Substitutions in an antibody Fv designed against an ArsR-type helix-turn-helix protein

The target is an HTH arsR-type domain-containing protein from the Parcubacteria group.

Target sequence: MRFDSPEADLIFTALGNKTRRRILQRLSQKPARSISELARAFGISNTAASNQIKILEQAELVIRSQRGKYNHVILAPERTLEILLAIASQFS

Starting Fv, numbered sequentially along each chain: VH: DVQLKQSGPGLVQPSQSLSITCTVSGFSGTSYYDHWVRQSPGKGLEWLGVIFSTGVTNYNAAFISRLTISKDNSKSQVFFKMNSLQANDTGIYYCGRKDYRGGISYWGQGTSVTVSS VL: DIQMTQTTSSLSASLGDRVTISCRASQDINIVLNWYQQKPDGTVKLLIYYAANLQSGVPSRFSGSGSGTDYSLTISNLEQEDIATYFCQQLFSRTPTFGGGTKLEIK

Here is the predicted structure of the unmutated complex.
Amino acid sequence: MRFDSPEADLIFTALGNKTRRRILQRLSQKPARSISELARAFGISNTAASNQIKILEQAELVIRSQRGKYNHVILAPERTLEILLAIASQFS
Amino acid sequence: DVQLKQSGPGLVQPSQSLSITCTVSGFSGTSYYDHWVRQSPGKGLEWLGVIFSTGVTNYNAAFISRLTISKDNSKSQVFFKMNSLQANDTGIYYCGRKDYRGGISYWGQGTSVTVSS
Amino acid sequence: DIQMTQTTSSLSASLGDRVTISCRASQDINIVLNWYQQKPDGTVKLLIYYAANLQSGVPSRFSGSGSGTDYSLTISNLEQEDIATYFCQQLFSRTPTFGGGTKLEIK
């Protein structure tokens, strides 16, 4: 990942907000069953939660997964490690 | 028609190095992960490491001192090198590709590696 | 490392049967579990990702379930082509690990 790429812009936009970082940390513990679950957990509207998840999806940090009647929000496996290692490699 | 083609089978003497090339064709994604996995009679399937599309790597700690994974994007090739092979490194070595969403959805045919004394 | 246990190493069943293969993790892996099929010729194929999502091109007779530490792969209406070894894999931790495999034979 290059720091001056559109991909990097999506990633830094996604990570540049403390609510989105807190959502990612919550998802690292377990999936959310729905956007509504995240909205309740963070005390924000369903619309606000949906907007945060869209931004995270654009950076490929979360995915949506149907499991029965629920459409889960899941932290994308390996993606946060990939980003951390890519950023660190820019300074070595 | 995604295909991962591995280099041919290998016979390796003890303490020598193993090199495998995985050539990828038909893949159109930009965000992908290339994993390496081996299968041995004594240990079953073992994950060895991954190289991300960005070129950074993550290795199994048990292999990090003797394993290097690298790639050449212009040739769509991923390279696996493991040093200091011993008899218990005998097995079948696989490359596999996944995107960020799922599991390893594309697998090479496997490279049978025998370390003889 | 997270240890993945498939206690049944070998399993025999008849055509048309429903079989269930179990996988247990040494700690909670939060549904980040995949199932793979290895045919006798060594060919490996992803069947199920994230415990329950069917990979494109995989027959619907395959299904996955589970959460926490306990996961299952179910094959309904068993067919001859299902002769294979089945592996679970966690991708929750930095070091992915596999179960020991379950060899399925058709009698």
């Amino acid at each position: 990942m290059r720091f001056d790429s559109p991909e990097a812009d999506l990633i830094f936009t996604a990570l540049g907000n403390k609510t989105r970082r807190r959502i990612l940390q919550r998802l690292s513990q377990k999936p959310a069953r729905s956007i509504s679950e995240l909205a309740r957990a963070f005390g924000i509207s369903n619309t606000a939660a949906s907007n945060q998840i869209k931004i995270l999806e654009q950076a490929e940090l979360v995915i949506r997964s149907q499991r029965g009647k629920y459409n889960h929000v899941i932290l994308a496996p390996e993606r946060t490690l990939e980003i951390l290692l890519a950023i660190a490699s820019q300074f070595s | 028609d995604v295909q991962l083609k591995q280099s041919g089978p290998g016979l390796v003497q003890p303490s020598q190095s193993l090199s495998i090339t995985c050539t990828v064709s038909g893949f159109s994604g930009t965000s992908y992960y290339d994993h390496w996995v081996r299968q041995s009679p004594g240990k079953g399937l073992e994950w060895l490491g991954v190289i991300f599309s960005t070129g950074v790597t993550n290795y199994n700690a048990a292999f990090i001192s003797r394993l290097t994974i690298s790639k050449d994007n212009s040739k769509s090739q991923v390279f696996f090198k493991m040093n200091s092979l011993q008899a218990n490194d005998t097995g079948i070595y696989y490359c596999g590709r996944k995107d960020y969403r799922g599991g390893i959805s594309y697998w090479g045919q496997g490279t049978s590696v025998t370390v003889s004394s | 490392d997270i240890q993945m246990t498939q206690t049944t190493s070998s399993l025999s069943a008849s055509l048309g049967d429903r079989v269930t293969i179990s996988c247990r993790a040494s700690q909670d892996i939060n549904i980040v579990l995949n199932w793979y099929q290895q045919k006798p010729d060594g060919t490996v194929k992803l069947l199920i990702y994230y415990a329950a999502n069917l990979q494109s091109g995989v027959p619907s007779r395959f299904s996955g379930s589970g959460s926490g530490t306990d996961y299952s792969l179910t094959i309904s209406n068993l067919e001859q082509e299902d002769i294979a070894t089945y592996f679970c894999q966690q991708l929750f931790s930095r070091t992915p690990t596999f179960g020991g495999g379950t060899k399925l034979e058709i009698k």

All structures and outcomes described here come from computational prediction of the binding interface, and none has been measured.

For this binder, VH K98N is predicted to hinder binding severely. In the parent, K98 of CDR-H3 forms a salt bridge with E78 on a target helix. Asparagine is shorter and uncharged, and the mutant cannot be placed on the target with confidence, which suggests that the charge pair anchors the complex. The starting design remains the parent.

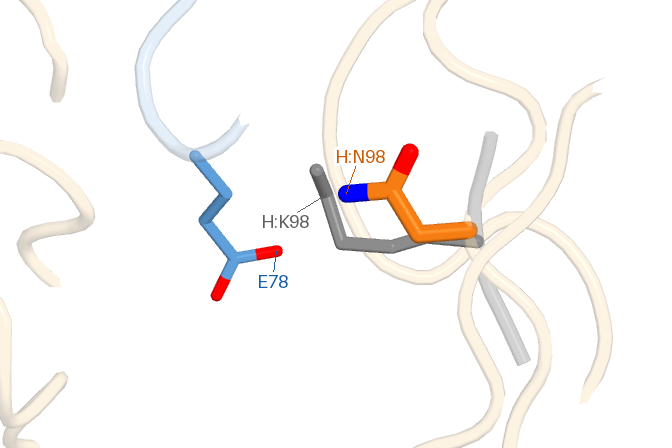
VH K98N near target E78, with the old side chain in gray, the new one in orange and target residues in blue. Here and below, any dashes link polar atoms that lie close in one sampled model; only those that persist from model to model count as bonds in the text.

The VH S31D+Y33F mutant is expected to bind far more weakly than the parent. Within CDR-H1, S31 donates a hydrogen bond to target E60, while Y33 lies against target E78 and E82 and hydrogen bonds to the latter. Aspartate brings negative charge toward an acidic surface, and phenylalanine lacks the tyrosine hydroxyl. Either could be responsible, but no reliable binding geometry emerges to distinguish them. Both are discarded.

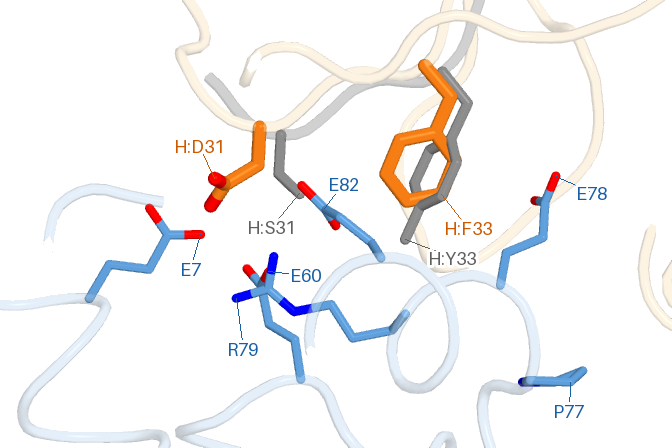
VH S31D+Y33F with target E60, E78, E82 and their neighbors.

VL I31E renders the binder far more potent in the prediction. The CDR-L1 isoleucine rests against target P31, R67 and I74. Glutamate preserves the contacts with P31 and I74, forms a salt bridge with R67 and adds a hydrogen bond to target H72. Nearby, VL N30 gains a hydrogen bond to the backbone of target S28. Satisfying the polar side chains on the target's strands appears to outweigh some lost packing at target K30 and P77. This mutant becomes the parent.

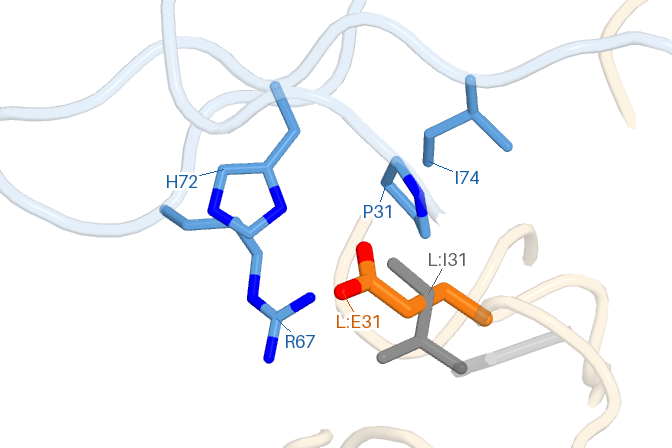
VL I31E among target P31, R67, H72 and I74.

VL N30Q+A52S is expected to hinder binding greatly. The longer glutamine hydrogen bonds to the backbone of target Q29 and K30 in place of S28, and serine in CDR-L2 only grazes target R67, against which alanine was seated. VL E31 also loses its contacts with target P31 and H72. Two conservative substitutions thus seem to unsettle the network around E31, although their shares cannot be separated. The parent is retained.

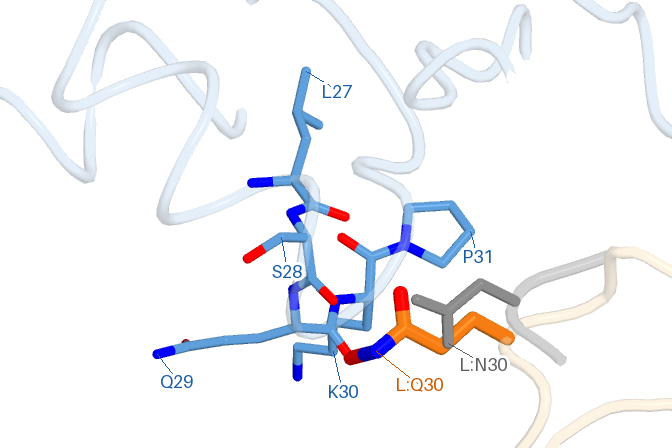
VL N30Q beside the target segment from L27 to P31.

The VL E31L+P96R mutant is predicted to bind much more weakly than the parent. Leucine keeps only the contact with target P31, giving up the salt bridge to R67, the hydrogen bond to H72 and the packing against I74. In CDR-L3, arginine replaces a proline with no persistent target contact and forms a salt bridge with target E78. That new pair does not rescue the mutant, in which VL N30 also releases target S28 and VL V32 leaves target P77. Neither substitution is kept.

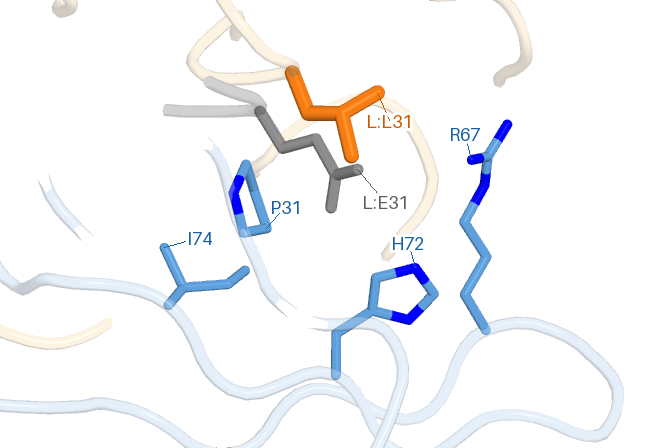
VL E31L, from the double mutant, with target P31, R67, H72 and I74.

VH S31A+R101Y makes the modelled binder less potent. Alanine cannot maintain the serine's hydrogen bond to target E60. Tyrosine in CDR-H3 lies against target I63 as arginine did, but removes a positive charge from an acidic neighborhood. New hydrogen bonds from VH S53 to target E82 and from VH Y100 to target E7 evidently fail to compensate. Either substitution may carry the cost, and the parent stands.

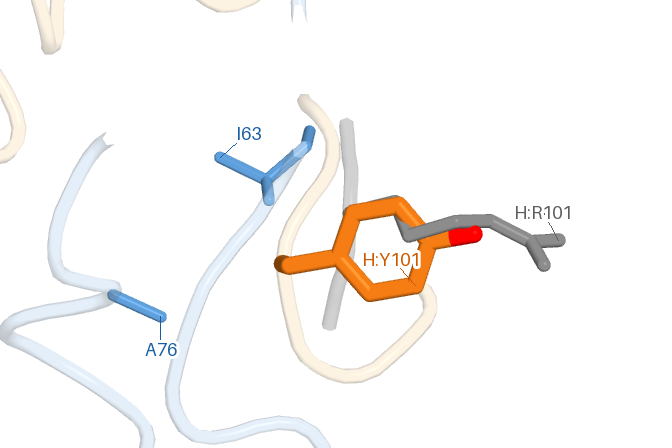
VH R101Y with target I63 and A76.

On its own, VL E31L is predicted to hinder binding. Leucine touches target P31 and R67 but can form neither the salt bridge nor the hydrogen bond to H72. Since both isoleucine and leucine fare worse than glutamate, the site appears to reward charge and hydrogen bonding over hydrophobic bulk. The loss is smaller than with VL E31L+P96R, suggesting that the arginine added a penalty there despite its salt bridge. E31 stays.

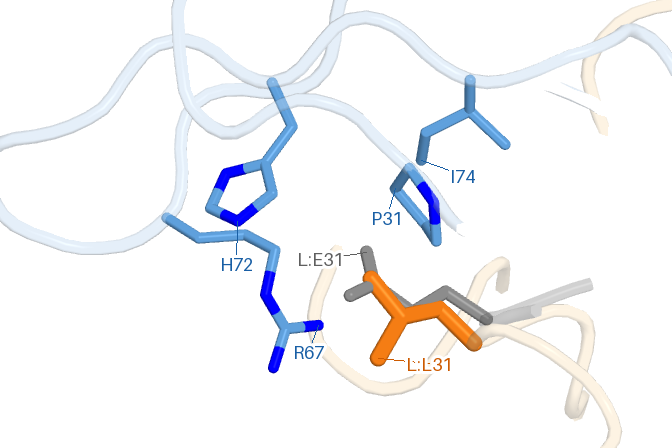
The single substitution VL E31L facing target P31, R67, H72 and I74.

The VL N30I+N53L mutant is expected to show far weaker binding than the parent. Both asparagines form hydrogen bonds, N30 to the backbone of target S28 and N53, in CDR-L2, to target S65. Their replacements offer only nonpolar contact, isoleucine with target Q29 and leucine with target S65 and R67. Hydrogen bonds from VL E31 to target H72 and from the backbone of VL G66 to target R67 also disappear. Gains around target L75 and P77 seem a poor exchange for this polar network, and the mutant is set aside.

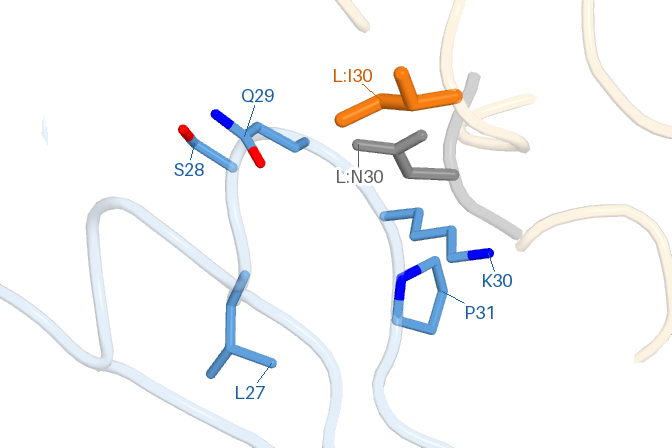
VL N30I alongside target S28, Q29, K30 and P31.

VH Y33E is expected to leave the binder less potent. The tyrosine ring covers target E78 and E82 and its hydroxyl bonds to E82, whereas glutamate places a like charge beside E82. The hydrogen bond from VH H35 to target E78 is lost too. Together with the Y33F double mutant, this is consistent with a site that needs both ring and hydroxyl. The tyrosine is retained.

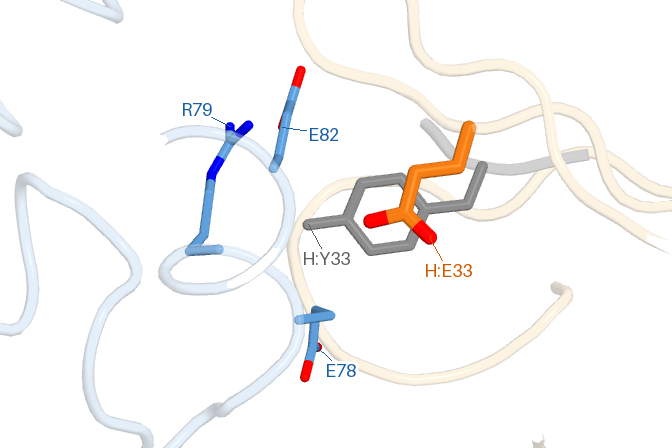
VH Y33E opposite target E78, R79 and E82.

In the model, VH V56I+VL F92D hinders binding sharply. Isoleucine in CDR-H2 extends the valine's contact with target L85 to A86. In CDR-L3, phenylalanine only brushes target P77, and aspartate makes no lasting contact. VL N30 and E31 also lose their holds on target S28 and P31, respectively. A carboxylate may be unwelcome near target P77 and E78, but the pair does not isolate that effect. The parent is unchanged.

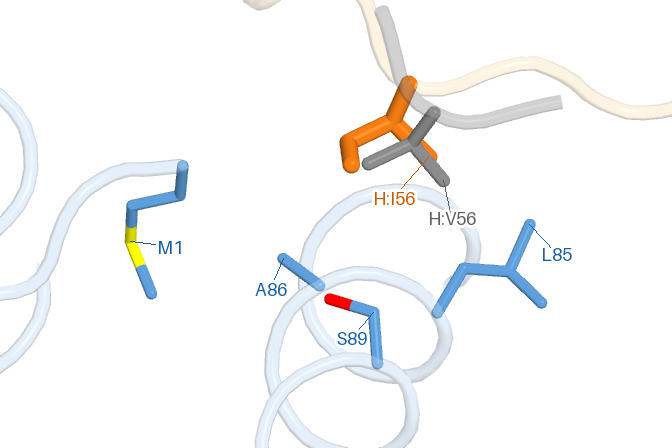
VH V56I with target M1, L85, A86 and S89.

The VL F92T mutant is predicted to bind more weakly than the parent. Threonine loses the phenylalanine's marginal contact with target P77, and nothing else changes appreciably. So small a difference explains the result only in part, although both threonine and aspartate fit the inference that a larger nonpolar side chain belongs here. The substitution is dropped.

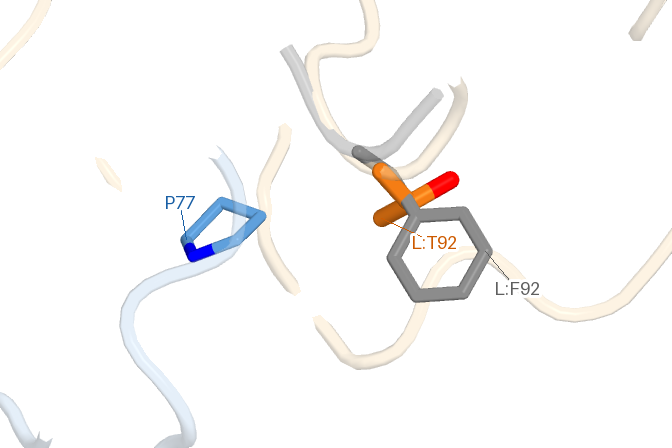
VL F92T near target P77.

VH T54D+VL N53I renders the binder much less potent by prediction. Aspartate in CDR-H2 keeps the threonine's contact with target M1 and adds a hydrogen bond to its backbone. Isoleucine, however, trades the hydrogen bond to target S65 for packing against R67, while VL E31 loses target P31 and H72 and VL Y50 loses target I63. The pattern recalls the mutant containing N53L and points toward a need for asparagine, though added negative charge near target E82 may contribute. Neither substitution is carried forward.

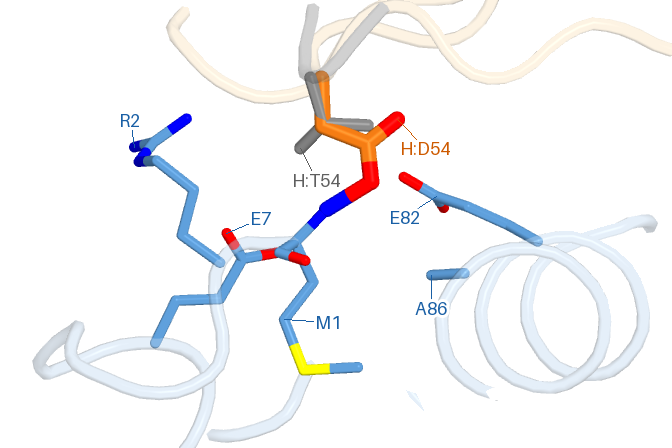
VH T54D with target M1, E82, A86 and nearby residues.

For this binder, VH Y100P+VL F92L is predicted to help binding. Proline keeps the tyrosine's contact with target E60 but not with I63, which VL Y49 now reaches. VH R101 settles against target E60, and VH N58 against target L81. Leucine rests properly on target P77, which phenylalanine only skimmed. Proline may usefully stiffen CDR-H3 and leucine may fit its site better, but the gain belongs to the pair. This mutant becomes the parent.

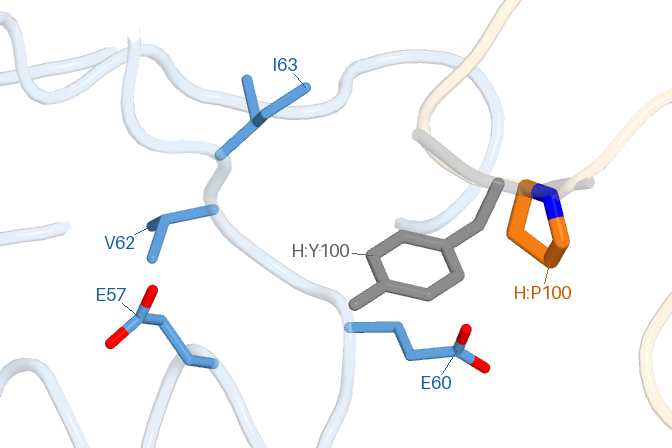
VH Y100P with target E57, E60, V62 and I63.

The VH S53A+VL P96Y mutant is expected to bind more strongly than the parent. Serine makes only slight contact with target E82, whereas with alanine the CDR-H2 backbone hydrogen bonds to it. The adjacent VH T54 now also binds E82 through both backbone and side chain. Tyrosine lies against target E78, which proline did not reach. Closer enclosure of the two glutamates plausibly outweighs the lost hydrogen bond from VH S31 to target E60. The two substitutions, whose effects are unresolved, enter the parent together.

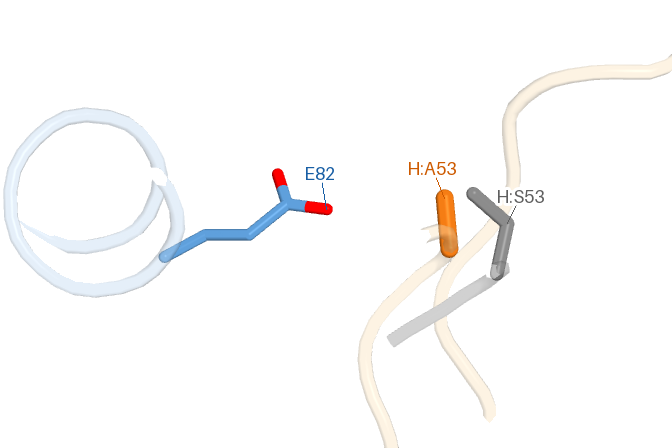
VH S53A next to target E82.

VH V50P lowers the predicted potency of the binder. Valine and proline both make only glancing contact with target E78, but VH A53 and T54 lose all their hydrogen bonds to target E82. Proline probably distorts the approach to the CDR-H2 tip, a cost that a new hydrogen bond from VL Y96 to target E78 does not recover. The valine stays.

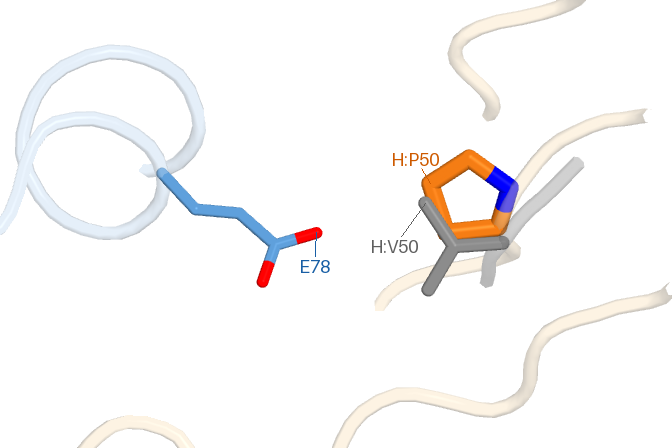
VH V50P near target E78.

VH V56Y+R101K is expected to hinder binding. Tyrosine reaches beyond target L85 to A86 and S89 and hydrogen bonds to S89, but VH T54 loses its side-chain bond to target E82 and its contact with A86. In the current parent, R101 forms a salt bridge with target E60 and a hydrogen bond to the backbone of target V62. Lysine still touches E60 and I63 but makes neither bond, suggesting that the branched guanidinium group matters as well as the charge. Either substitution could account for the decline, and both are discarded.

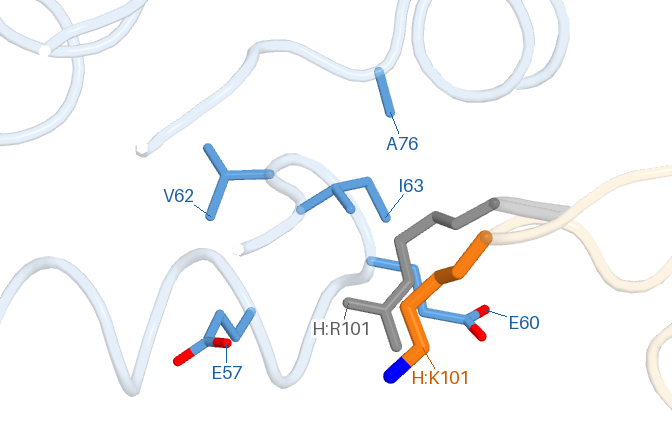
VH R101K with target E60, V62, I63 and their neighbors.

The VL N30M mutant is predicted to show weaker binding than the parent. Asparagine here hydrogen bonds to the backbone of target S28 and Q29, near the end of a helix. Methionine spreads along target S28 to P31 without either bond, and the distant salt bridge from VH R101 to target E60 is also lost. As with the glutamine and isoleucine mutants, a short amide appears to suit this exposed backbone better. The parent is retained.

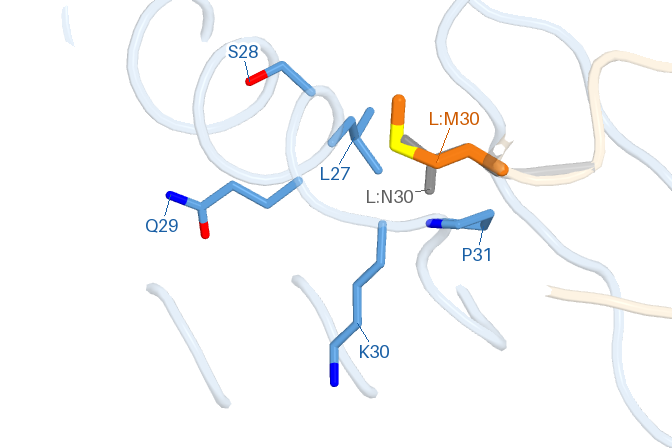
VL N30M against the target segment from L27 to P31.

The best design overall carries VH S53A+Y100P and VL I31E+F92L+P96Y. It is predicted to bind far better than the starting Fv, and its interface is modelled with confidence.

Final sequence: VH: DVQLKQSGPGLVQPSQSLSITCTVSGFSGTSYYDHWVRQSPGKGLEWLGVIFATGVTNYNAAFISRLTISKDNSKSQVFFKMNSLQANDTGIYYCGRKDPRGGISYWGQGTSVTVSS VL: DIQMTQTTSSLSASLGDRVTISCRASQDINEVLNWYQQKPDGTVKLLIYYAANLQSGVPSRFSGSGSGTDYSLTISNLEQEDIATYFCQQLLSRTYTFGGGTKLEIK

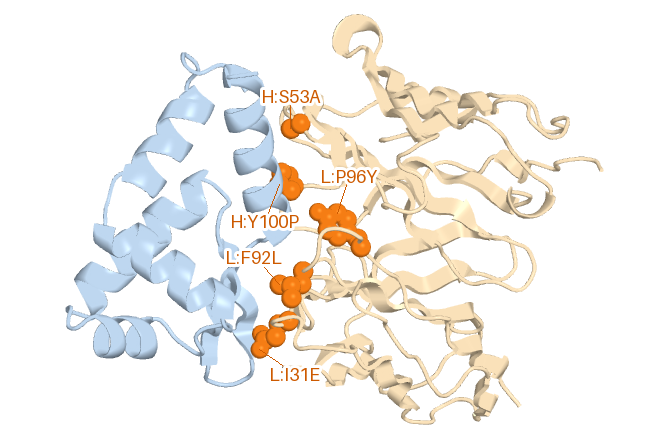
The final complex, with the target in pale blue, the binder in pale orange and side chains that differ from the start as orange spheres.

The predictions favor a binder that surrounds the target's helical E78 and E82 with positive charge and hydrogen-bond donors: lysine at VH 98, tyrosine at VH 33, histidine at VH 35, and a CDR-H2 tip able to present its backbone and T54. On the target's strands, R67 and H72 call for glutamate at VL 31, flanked by asparagines at VL 30 and VL 53 for the S28 and Q29 backbone and for S65. Arginine at VH 101 suits target E60 and V62, and leucine at VL 92 suits target P77. That leucine, like VH A53, VH P100 and VL Y96, is supported only as part of a pair.

The predictions disfavor removing the lysine at VH 98, placing acidic residues against the target's glutamates, putting proline at VH 50 or a small polar residue at VL 92, and exchanging the polar VL contacts for hydrophobic ones. Additional contacts, such as those from larger residues at VH 56 or arginine at VL 96, bring no predicted benefit in mutants that also give up established hydrogen bonds.